The target is a DUF7352 domain-containing protein from Mesorhizobium.

Target sequence: MGDKLNTIWKFKLSHEAAQSIKVPREYSFLSIGLDRDDHRCIWLMVNADAPPVQLEIIKVATGDRPVPHLGDYLGTISQDGNIWHYFTGPGHAGNTRTSFHYHTRSNG

Starting minibinder sequence: MEIESSVEFSEENRRALQQLMQRLAERGLEGLAPRFLEEFTEFVAQTSKDGNFSEEELERFFEEFLAS

Folding the sequences together gives this model.
């Protein structure tokens, strides 16, 4: 008995253009941004009892061409005059574990 | 590198969170989601009995968050 996704975990991100983090294999993406201490973080709703898997996260600077095989868009972080766009890696494209269904319009 | 939360969510609370996150996005406020998630976690920890909160408590939390 138990809920599949039962808690929220925050993971700090490195400064690297590409990184992998260990996350429970059962997770749902919530948000990416700065925490109250200005650390770059990703928030996931997780099943804390699930075994770990690697989640690849890729940072792209504004104006750079995206890597051709990016996964799903996660969000944009603005910090210290820089704007970085974050994606999952290509192995995660369309993966329900990284999808959170809400729509954001870029033009208003 | 992981930061754990000790707050457990019922299925109902998880759905409520997802709906509030959607409401933020519909208002163009997804940039506030990190702060929202930290405050929501505190709200659940402070007011949850048996992992539940009333719809009225949830709406008051959300209204207060938007007003801040």
């Amino acid at each position: 008995m138990g809920d599949k996704l039962n808690t929220i975990w925050k993971f700090k991100l490195s400064h690297e253009a590409a990184q992998s983090i260990k996350v429970p294999r059962e997770y749902s993406f919530l948000s990416i941004g700065l925490d109250r201490d200005d650390h770059r973080c990703i928030w996931l709703m997780v099943n804390a009892d699930a075994p770990p898997v690697q989640l690849e996260i890729i940072k792209v600077a504004t104006g750079d061409r995206p890597v051709p095989h990016l996964g799903d868009y996660l969000g944009t972080i603005s910090q210290d005059g820089n704007i970085w766009h974050y994606f999952t890696g290509p192995g995660h494209a369309g993966n329900t574990r990284t999808s959170f269904h809400y729509h954001t319009r870029s033009n208003g | 590198m992981e930061i754990e939360s000790s707050v457990e969510f019922s299925e109902e609370n998880r759905r409520a969170l997802q709906q509030l996150m959607q409401r933020l996005a519909e208002r163009g406020l997804e940039g506030l989601a990190p702060r929202f998630l930290e405050e929501f976690t505190e709200f659940v920890a402070q007011t949850s009995k048996d992992g539940n909160f009333s719809e009225e408590e949830l709406e008051r939390f959300f209204e207060e968050f938007l007003a801040s």

Every structure and outcome here reflects how a prediction model saw the interface, and none was measured in a laboratory.

## Trial 1

The binder edits F9->V + E42->D were predicted to strengthen binding greatly, and the result became the parent sequence. Valine kept the backbone hydrogen bond to target N6 and the nonpolar contacts with target I8 and M45, while aspartate preserved the salt bridge to target R36. Along the binder's strand, E4 and S5 gained backbone hydrogen bonds to target K10. A smaller residue just beyond the strand may have let it pair more fully, although neither edit was tested alone.

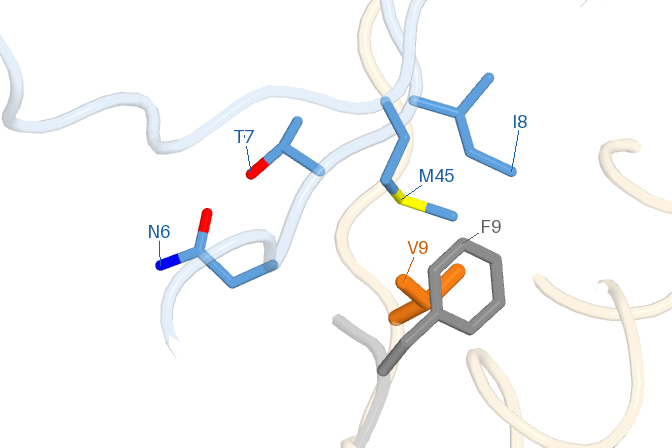
F9->V beside target N6, T7, I8 and M45, with the old side chain gray, the new one orange and target residues blue. In every panel, a dashed line is a polar contact in that particular model; the text follows the consensus of the predictions, so the two can differ.

## Trial 2

E2->F + E38->F was predicted to weaken binding severely and was discarded. In the parent sequence, E2 only grazed target F11, whereas E38, on the second helix, formed a salt bridge with target K10 and lay against target D35, R36 and W43. The variant could not be placed reliably, so its contacts are unknown. An aromatic ring probably suited that charged patch poorly.

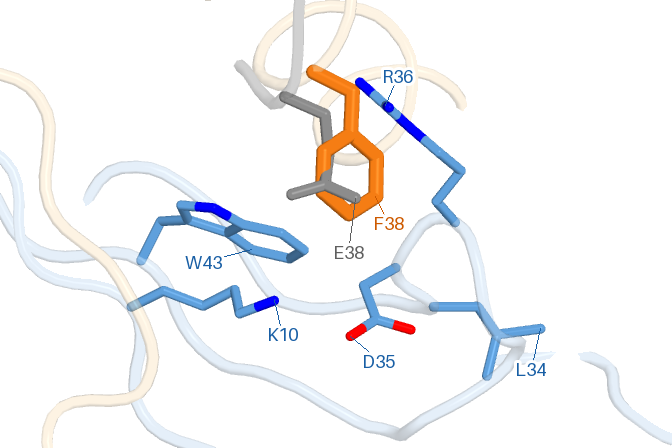
E38->F with target K10, L34, D35, R36 and W43.

## Trial 3

With E4->K + M21->L + F40->L, predicted binding weakened sharply, and the parent sequence stood. Binder positions 4 and 5 lost their backbone bonds to target K10, and the new lysine lay against target W9. Repulsion between the two lysines may have disturbed the pairing. Binder L21 still reached target L30, but L40 scarcely met target I8, which the larger phenylalanine had covered.

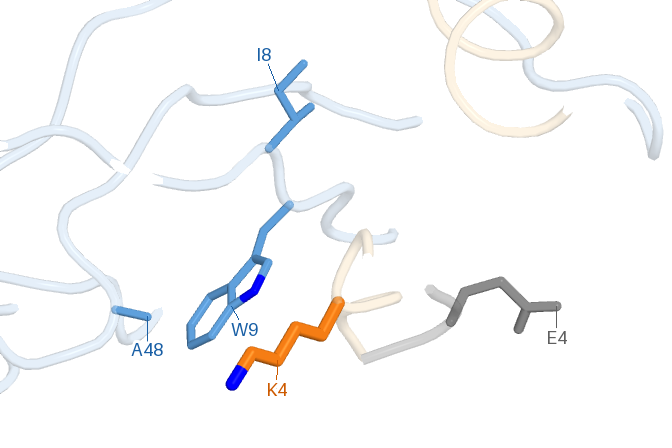
E4->K near target I8, W9 and A48, with the old binder superimposed on the new pose.

## Trial 4

E8->R + P34->M was predicted to weaken binding and was not kept. Binder position 8 stayed peripheral. Proline 34 had rested on target G33 and W43, and methionine spread further, reaching target S31 through D35 and C41. Meanwhile, binder E38 and D42 lost their hydrogen bond and salt bridge, respectively, to target R36. The longer side chain may have gained its contacts by displacing the second helix.

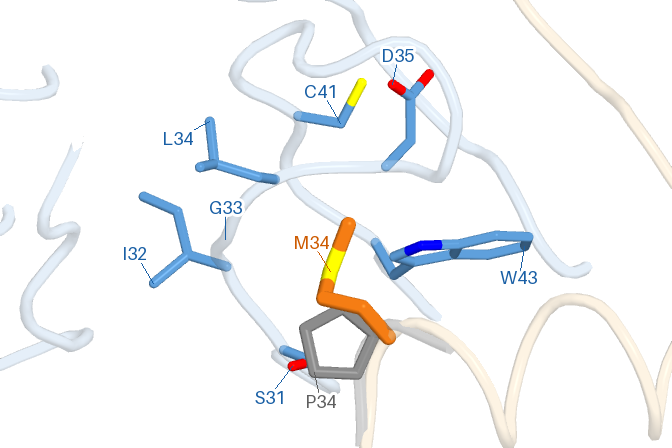
P34->M among target S31 through D35, C41 and W43.

## Trial 5

The combination E4->G + A25->H + D42->N greatly weakened predicted binding and was dropped. Glycine retained the backbone bond to target K10 but lost the packing against it, and its flexibility generally makes strands less stable. Neutral asparagine could not maintain the salt bridge to target R36. Histidine gained contact with target Y102, including a hydrogen bond to its backbone, but any benefit was apparently outweighed.

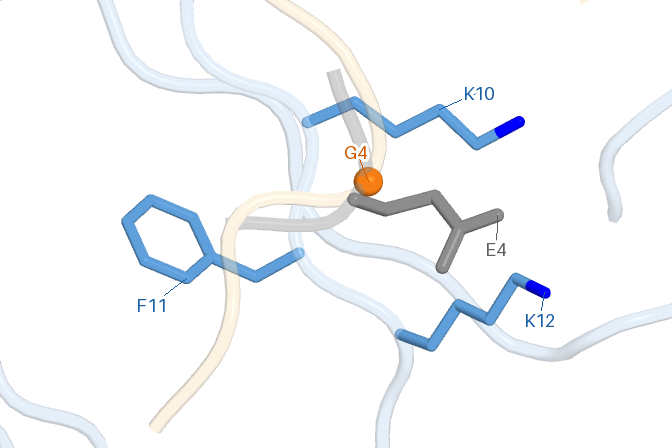
E4->G beside target K10, F11 and K12.

## Trial 6

S5->L + V7->S was predicted to weaken binding substantially, leaving the parent sequence in place. Both strand positions lost their backbone hydrogen bonds, position 5 to target K10 and position 7 to target I8. Leucine leaned on target W9 instead, and binder E4 gained a salt bridge to target K10. Those side-chain contacts seem to have been poor substitutes for strand pairing, which the beta-branched valine may have supported.

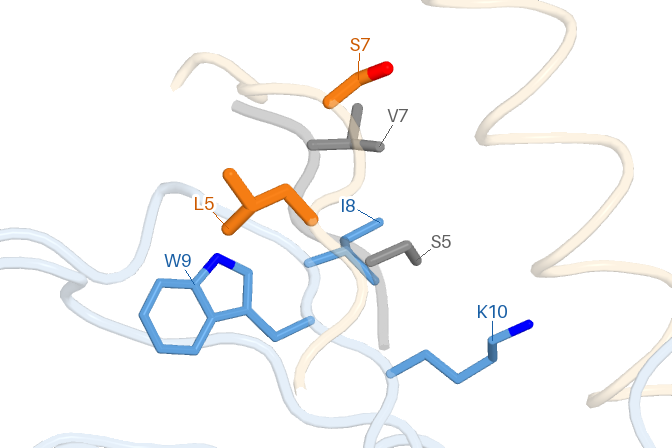
S5->L + V7->S alongside target I8, W9 and K10.

## Trial 7

M1->S + A33->F + E38->D was predicted to strengthen binding, and all three edits entered the parent sequence. Where alanine had hardly reached target S31, phenylalanine lay against both S31 and Y102, and binder M21 gained contact with target F100. Aspartate kept the salt bridge to target K10 and the hydrogen bond to the target R36 backbone. Serine touched target I21 in place of W9 and K22. Better filling beside the target's aromatic loop is a plausible explanation, though the edits' contributions cannot be separated.

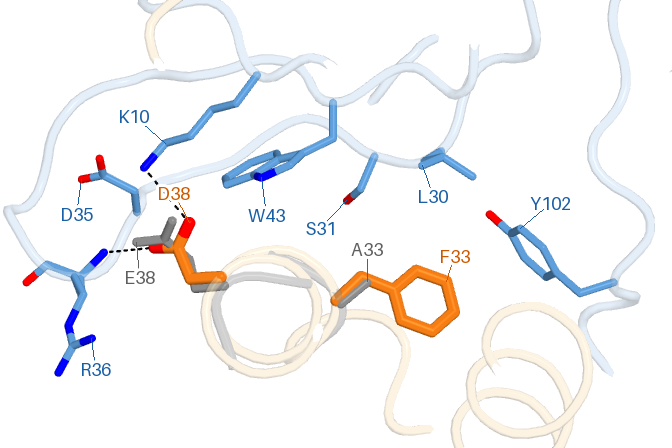
E38->D + A33->F with target K10, L30, S31, D35, R36, W43 and Y102.

## Trial 8

E8->R + V9->L + E30->A left predicted binding essentially unchanged and was not adopted. Arginine, like glutamate, only skimmed target N6 and T7. Leucine kept the backbone bond to target N6 and contact with I8 but lost target M45, while alanine gave up target T104. The tolerance of E8->R here suggests that P34->M was the more damaging edit in trial 4.

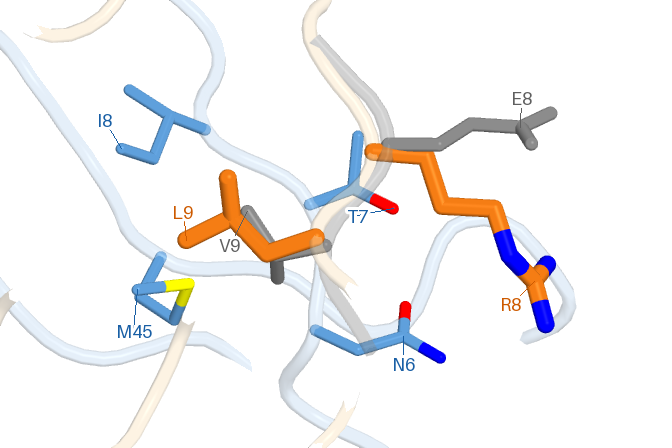
V9->L + E8->R near target N6, T7, I8 and M45.

## Trial 9

After A25->Q + E30->A + E39->D, predicted binding was about the same, so the parent sequence remained. Glutamine touched target Y102 just as alanine had. Contact with target T104 was again lost, and binder D39 added a salt bridge to target R36. That arginine already had a partner in binder D42, so another acid may have offered little.

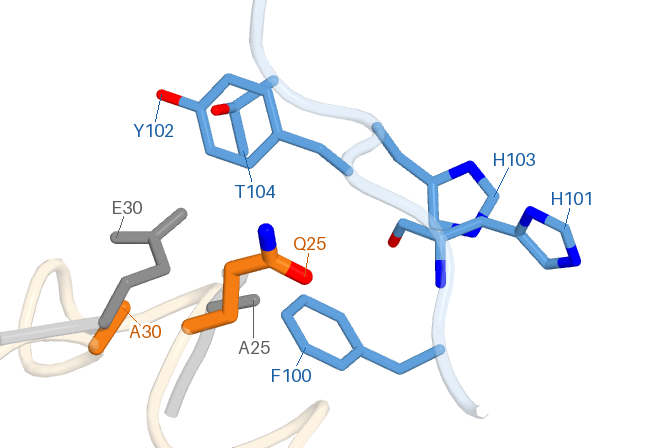
A25->Q + E30->A beside target F100 through T104.

## Trial 10

Q18->D + D38->I was predicted to weaken binding sharply and was rejected. Isoleucine fitted against target D35, R36 and W43, but the salt bridge to target K10 and the hydrogen bond to the R36 backbone disappeared. Together with trial 2, this suggests that binder position 38 needs an acid. Binder D18 still met target F100, although a charge against that ring may have carried its own cost.

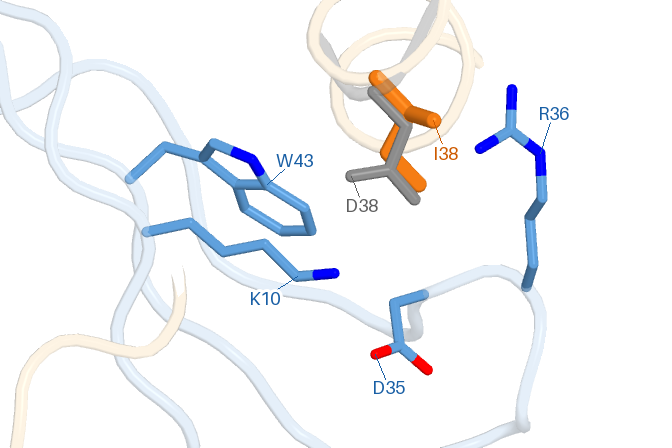
D38->I among target K10, D35, R36 and W43.

## Trial 11

The edits S1->F + V7->I + D42->T weakened predicted binding and were set aside. Phenylalanine exchanged target I21 for W9, F11 and K22, and isoleucine preserved the backbone bond to target I8. Threonine, however, lost the salt bridge to target R36 and found no stable replacement. As in trial 5, removing this acid is a likely contributor.

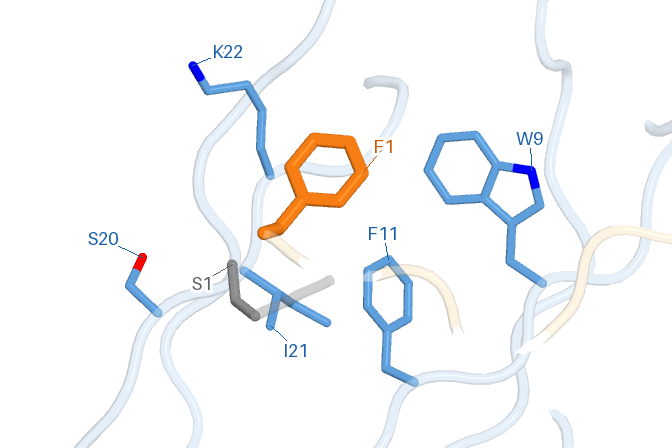
S1->F with target W9, F11, S20, I21 and K22.

## Trial 12

I3->P + S5->Q + T41->L made no appreciable difference to predicted binding and was not carried forward. Each replacement took over its predecessor's role: proline lay against target W9 and F11, glutamine kept the backbone bond to target K10, and leucine touched target I8. Unlike in trial 6, the strand pairing survived, which may explain the tolerance.

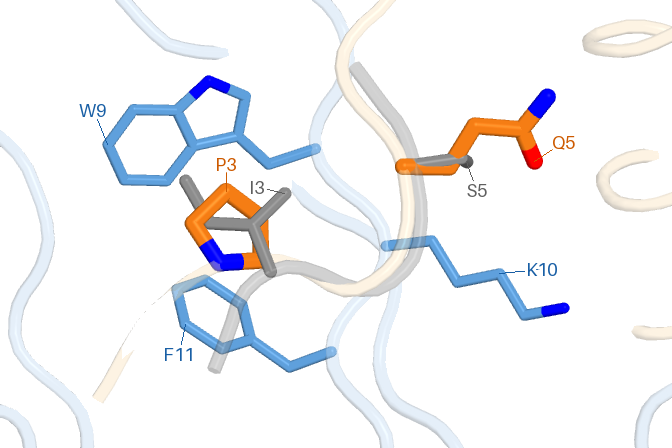
I3->P + S5->Q alongside target W9, K10 and F11.

## Trial 13

E2->N + A25->I + L37->V was predicted to weaken binding, and the parent sequence was retained. Asparagine added a backbone bond to target K12, and isoleucine reached target F100 as well as Y102. The shorter valine kept target W43 but lost L30, while binder L17, Q22 and E30 lost contacts with target F100, Y102 and T104, respectively. Looser packing across both helices may have outweighed the gains.

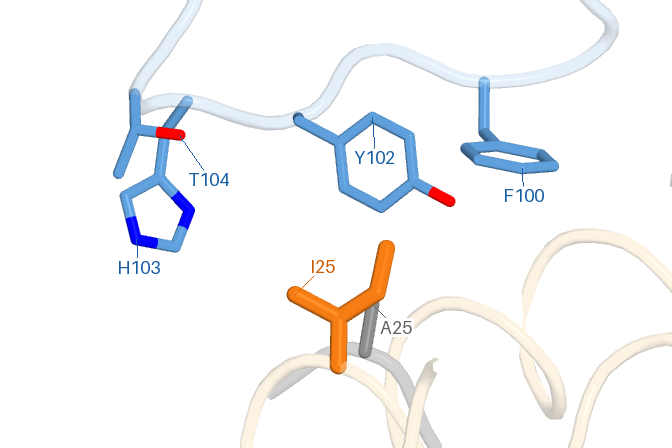
A25->I beside target F100, Y102, H103 and T104.

## Trial 14

With V7->Y + E8->H, binding was predicted to weaken, and neither edit was kept. Tyrosine maintained the backbone bond to target I8, histidine added a hydrogen bond to the target N6 backbone, and binder E4 gained contact with target F11. These contacts do not explain the decline.

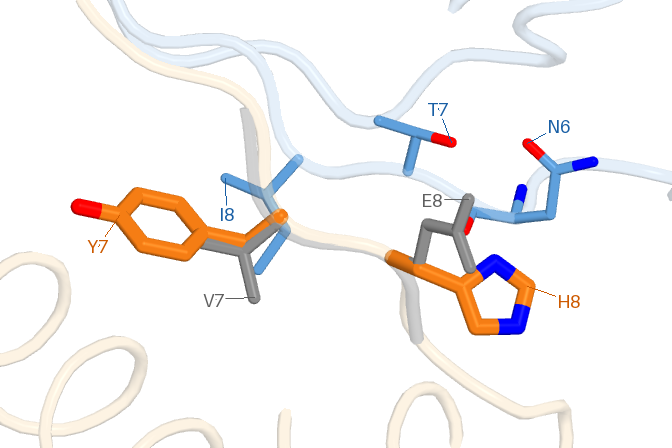
V7->Y + E8->H next to target N6, T7 and I8.

## Trial 15

E2->R + I3->T + F40->M greatly weakened predicted binding and was discarded. Binder position 2 remained marginal. Threonine lost the isoleucine's hold on target W9 and F11, methionine made no lasting contact with target I8, and binder S6 lost its hydrogen bond to target W9. Removing two hydrophobic supports may have loosened the paired strands. Trial 3 had also replaced binder F40, likewise alongside other edits.

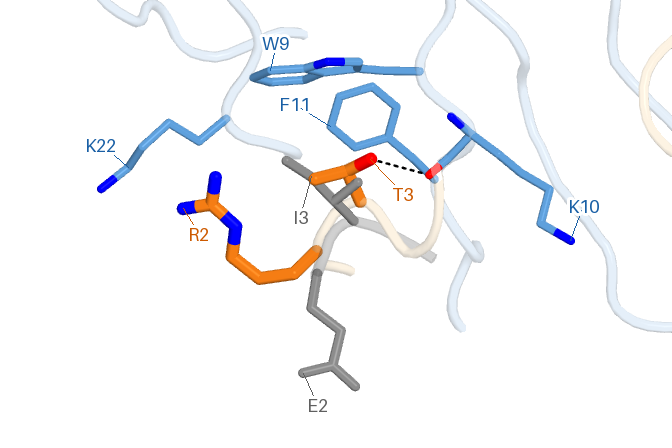
I3->T + E2->R near target W9, K10, F11 and K22.

## Trial 16

S6->A + V9->L + E39->D left predicted binding about level, and the parent sequence stayed. Alanine removed the hydrogen bond to target W9, leucine again kept the backbone bond to target N6 and contact with I8, and aspartate again paired with target R36. Either the serine's bond mattered little, or gains and losses cancelled.

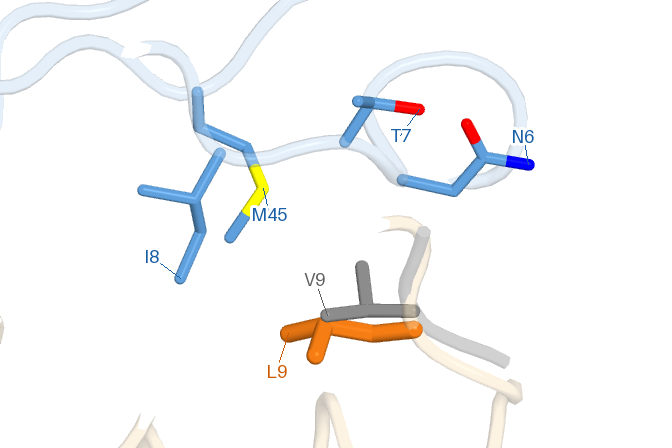
V9->L with target N6, T7, I8 and M45.

## Trial 17

E2->W + V9->N was predicted to weaken binding severely and was rejected. The variant had no dependable placement on the target. Valine had sat against target I8 and M45, a nonpolar surface that would probably suit asparagine's amide poorly. The tryptophan may also have contributed, since trial 2 likewise put an aromatic residue at binder position 2 and gave an uncertain structure.

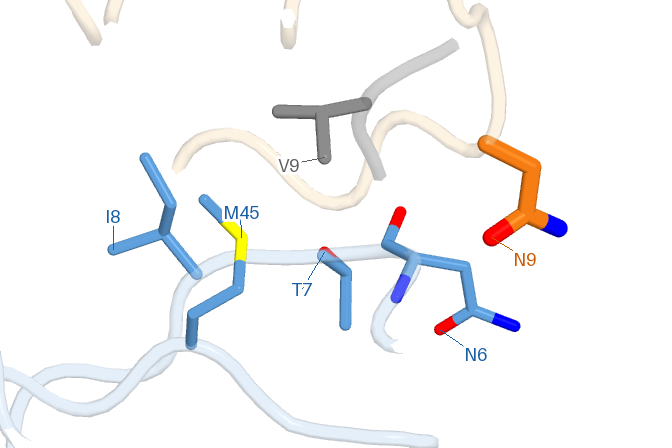
V9->N with target N6, T7, I8 and M45.

## What the target wants

The best design came from trial 7 and carried M1->S + F9->V + A33->F + E38->D + E42->D. It had a confidently modelled interface and was predicted to bind far more strongly than the starting design.

Final sequence: SEIESSVEVSEENRRALQQLMQRLAERGLEGLFPRFLDEFTDFVAQTSKDGNFSEEELERFFEEFLAS

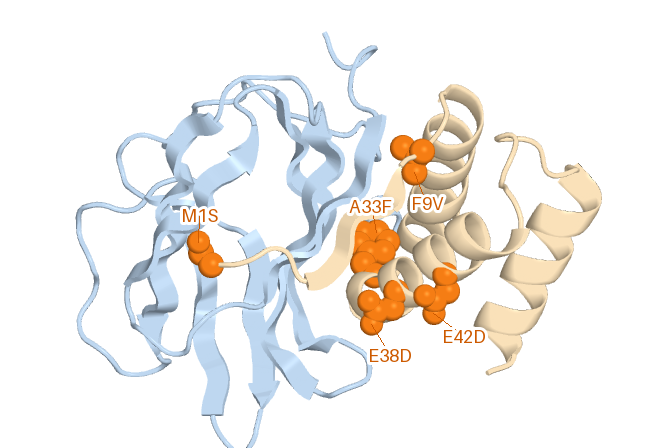
The final complex, with the target pale blue, the binder pale orange and side chains that differ from the start as orange spheres.

Because edits always came in groups, preferences at single positions remain inferences. The predictions favor a binder strand paired with the target's, with backbone bonds from binder positions 4 and 5 to target K10, 7 to target I8, and 9 to target N6. Glutamate at 4, valine at 7 and an aliphatic residue at 9, either valine or leucine, suit this arrangement, along with a nonpolar residue at 3 against target W9 and F11.

On the helices, they favor a closely fitted hydrophobic face: binder L17, M21 and F33 against the loop bearing target F100 and Y102, a compact P34 over target G33, L37 spanning target L30 and W43, and F40 on target I8. Beside that face, they favor acids at binder positions 38 and 42, paired with target K10 and R36.

The changes to avoid in the binder are those that accompanied weaker predicted binding: neutralizing either acid, disrupting the strand pairing, adding bulk at 7 or 34, trimming 37 or 40, making 3 or 9 polar, or placing an aromatic residue at 2. Extra contacts elsewhere repeatedly failed to make up for such changes.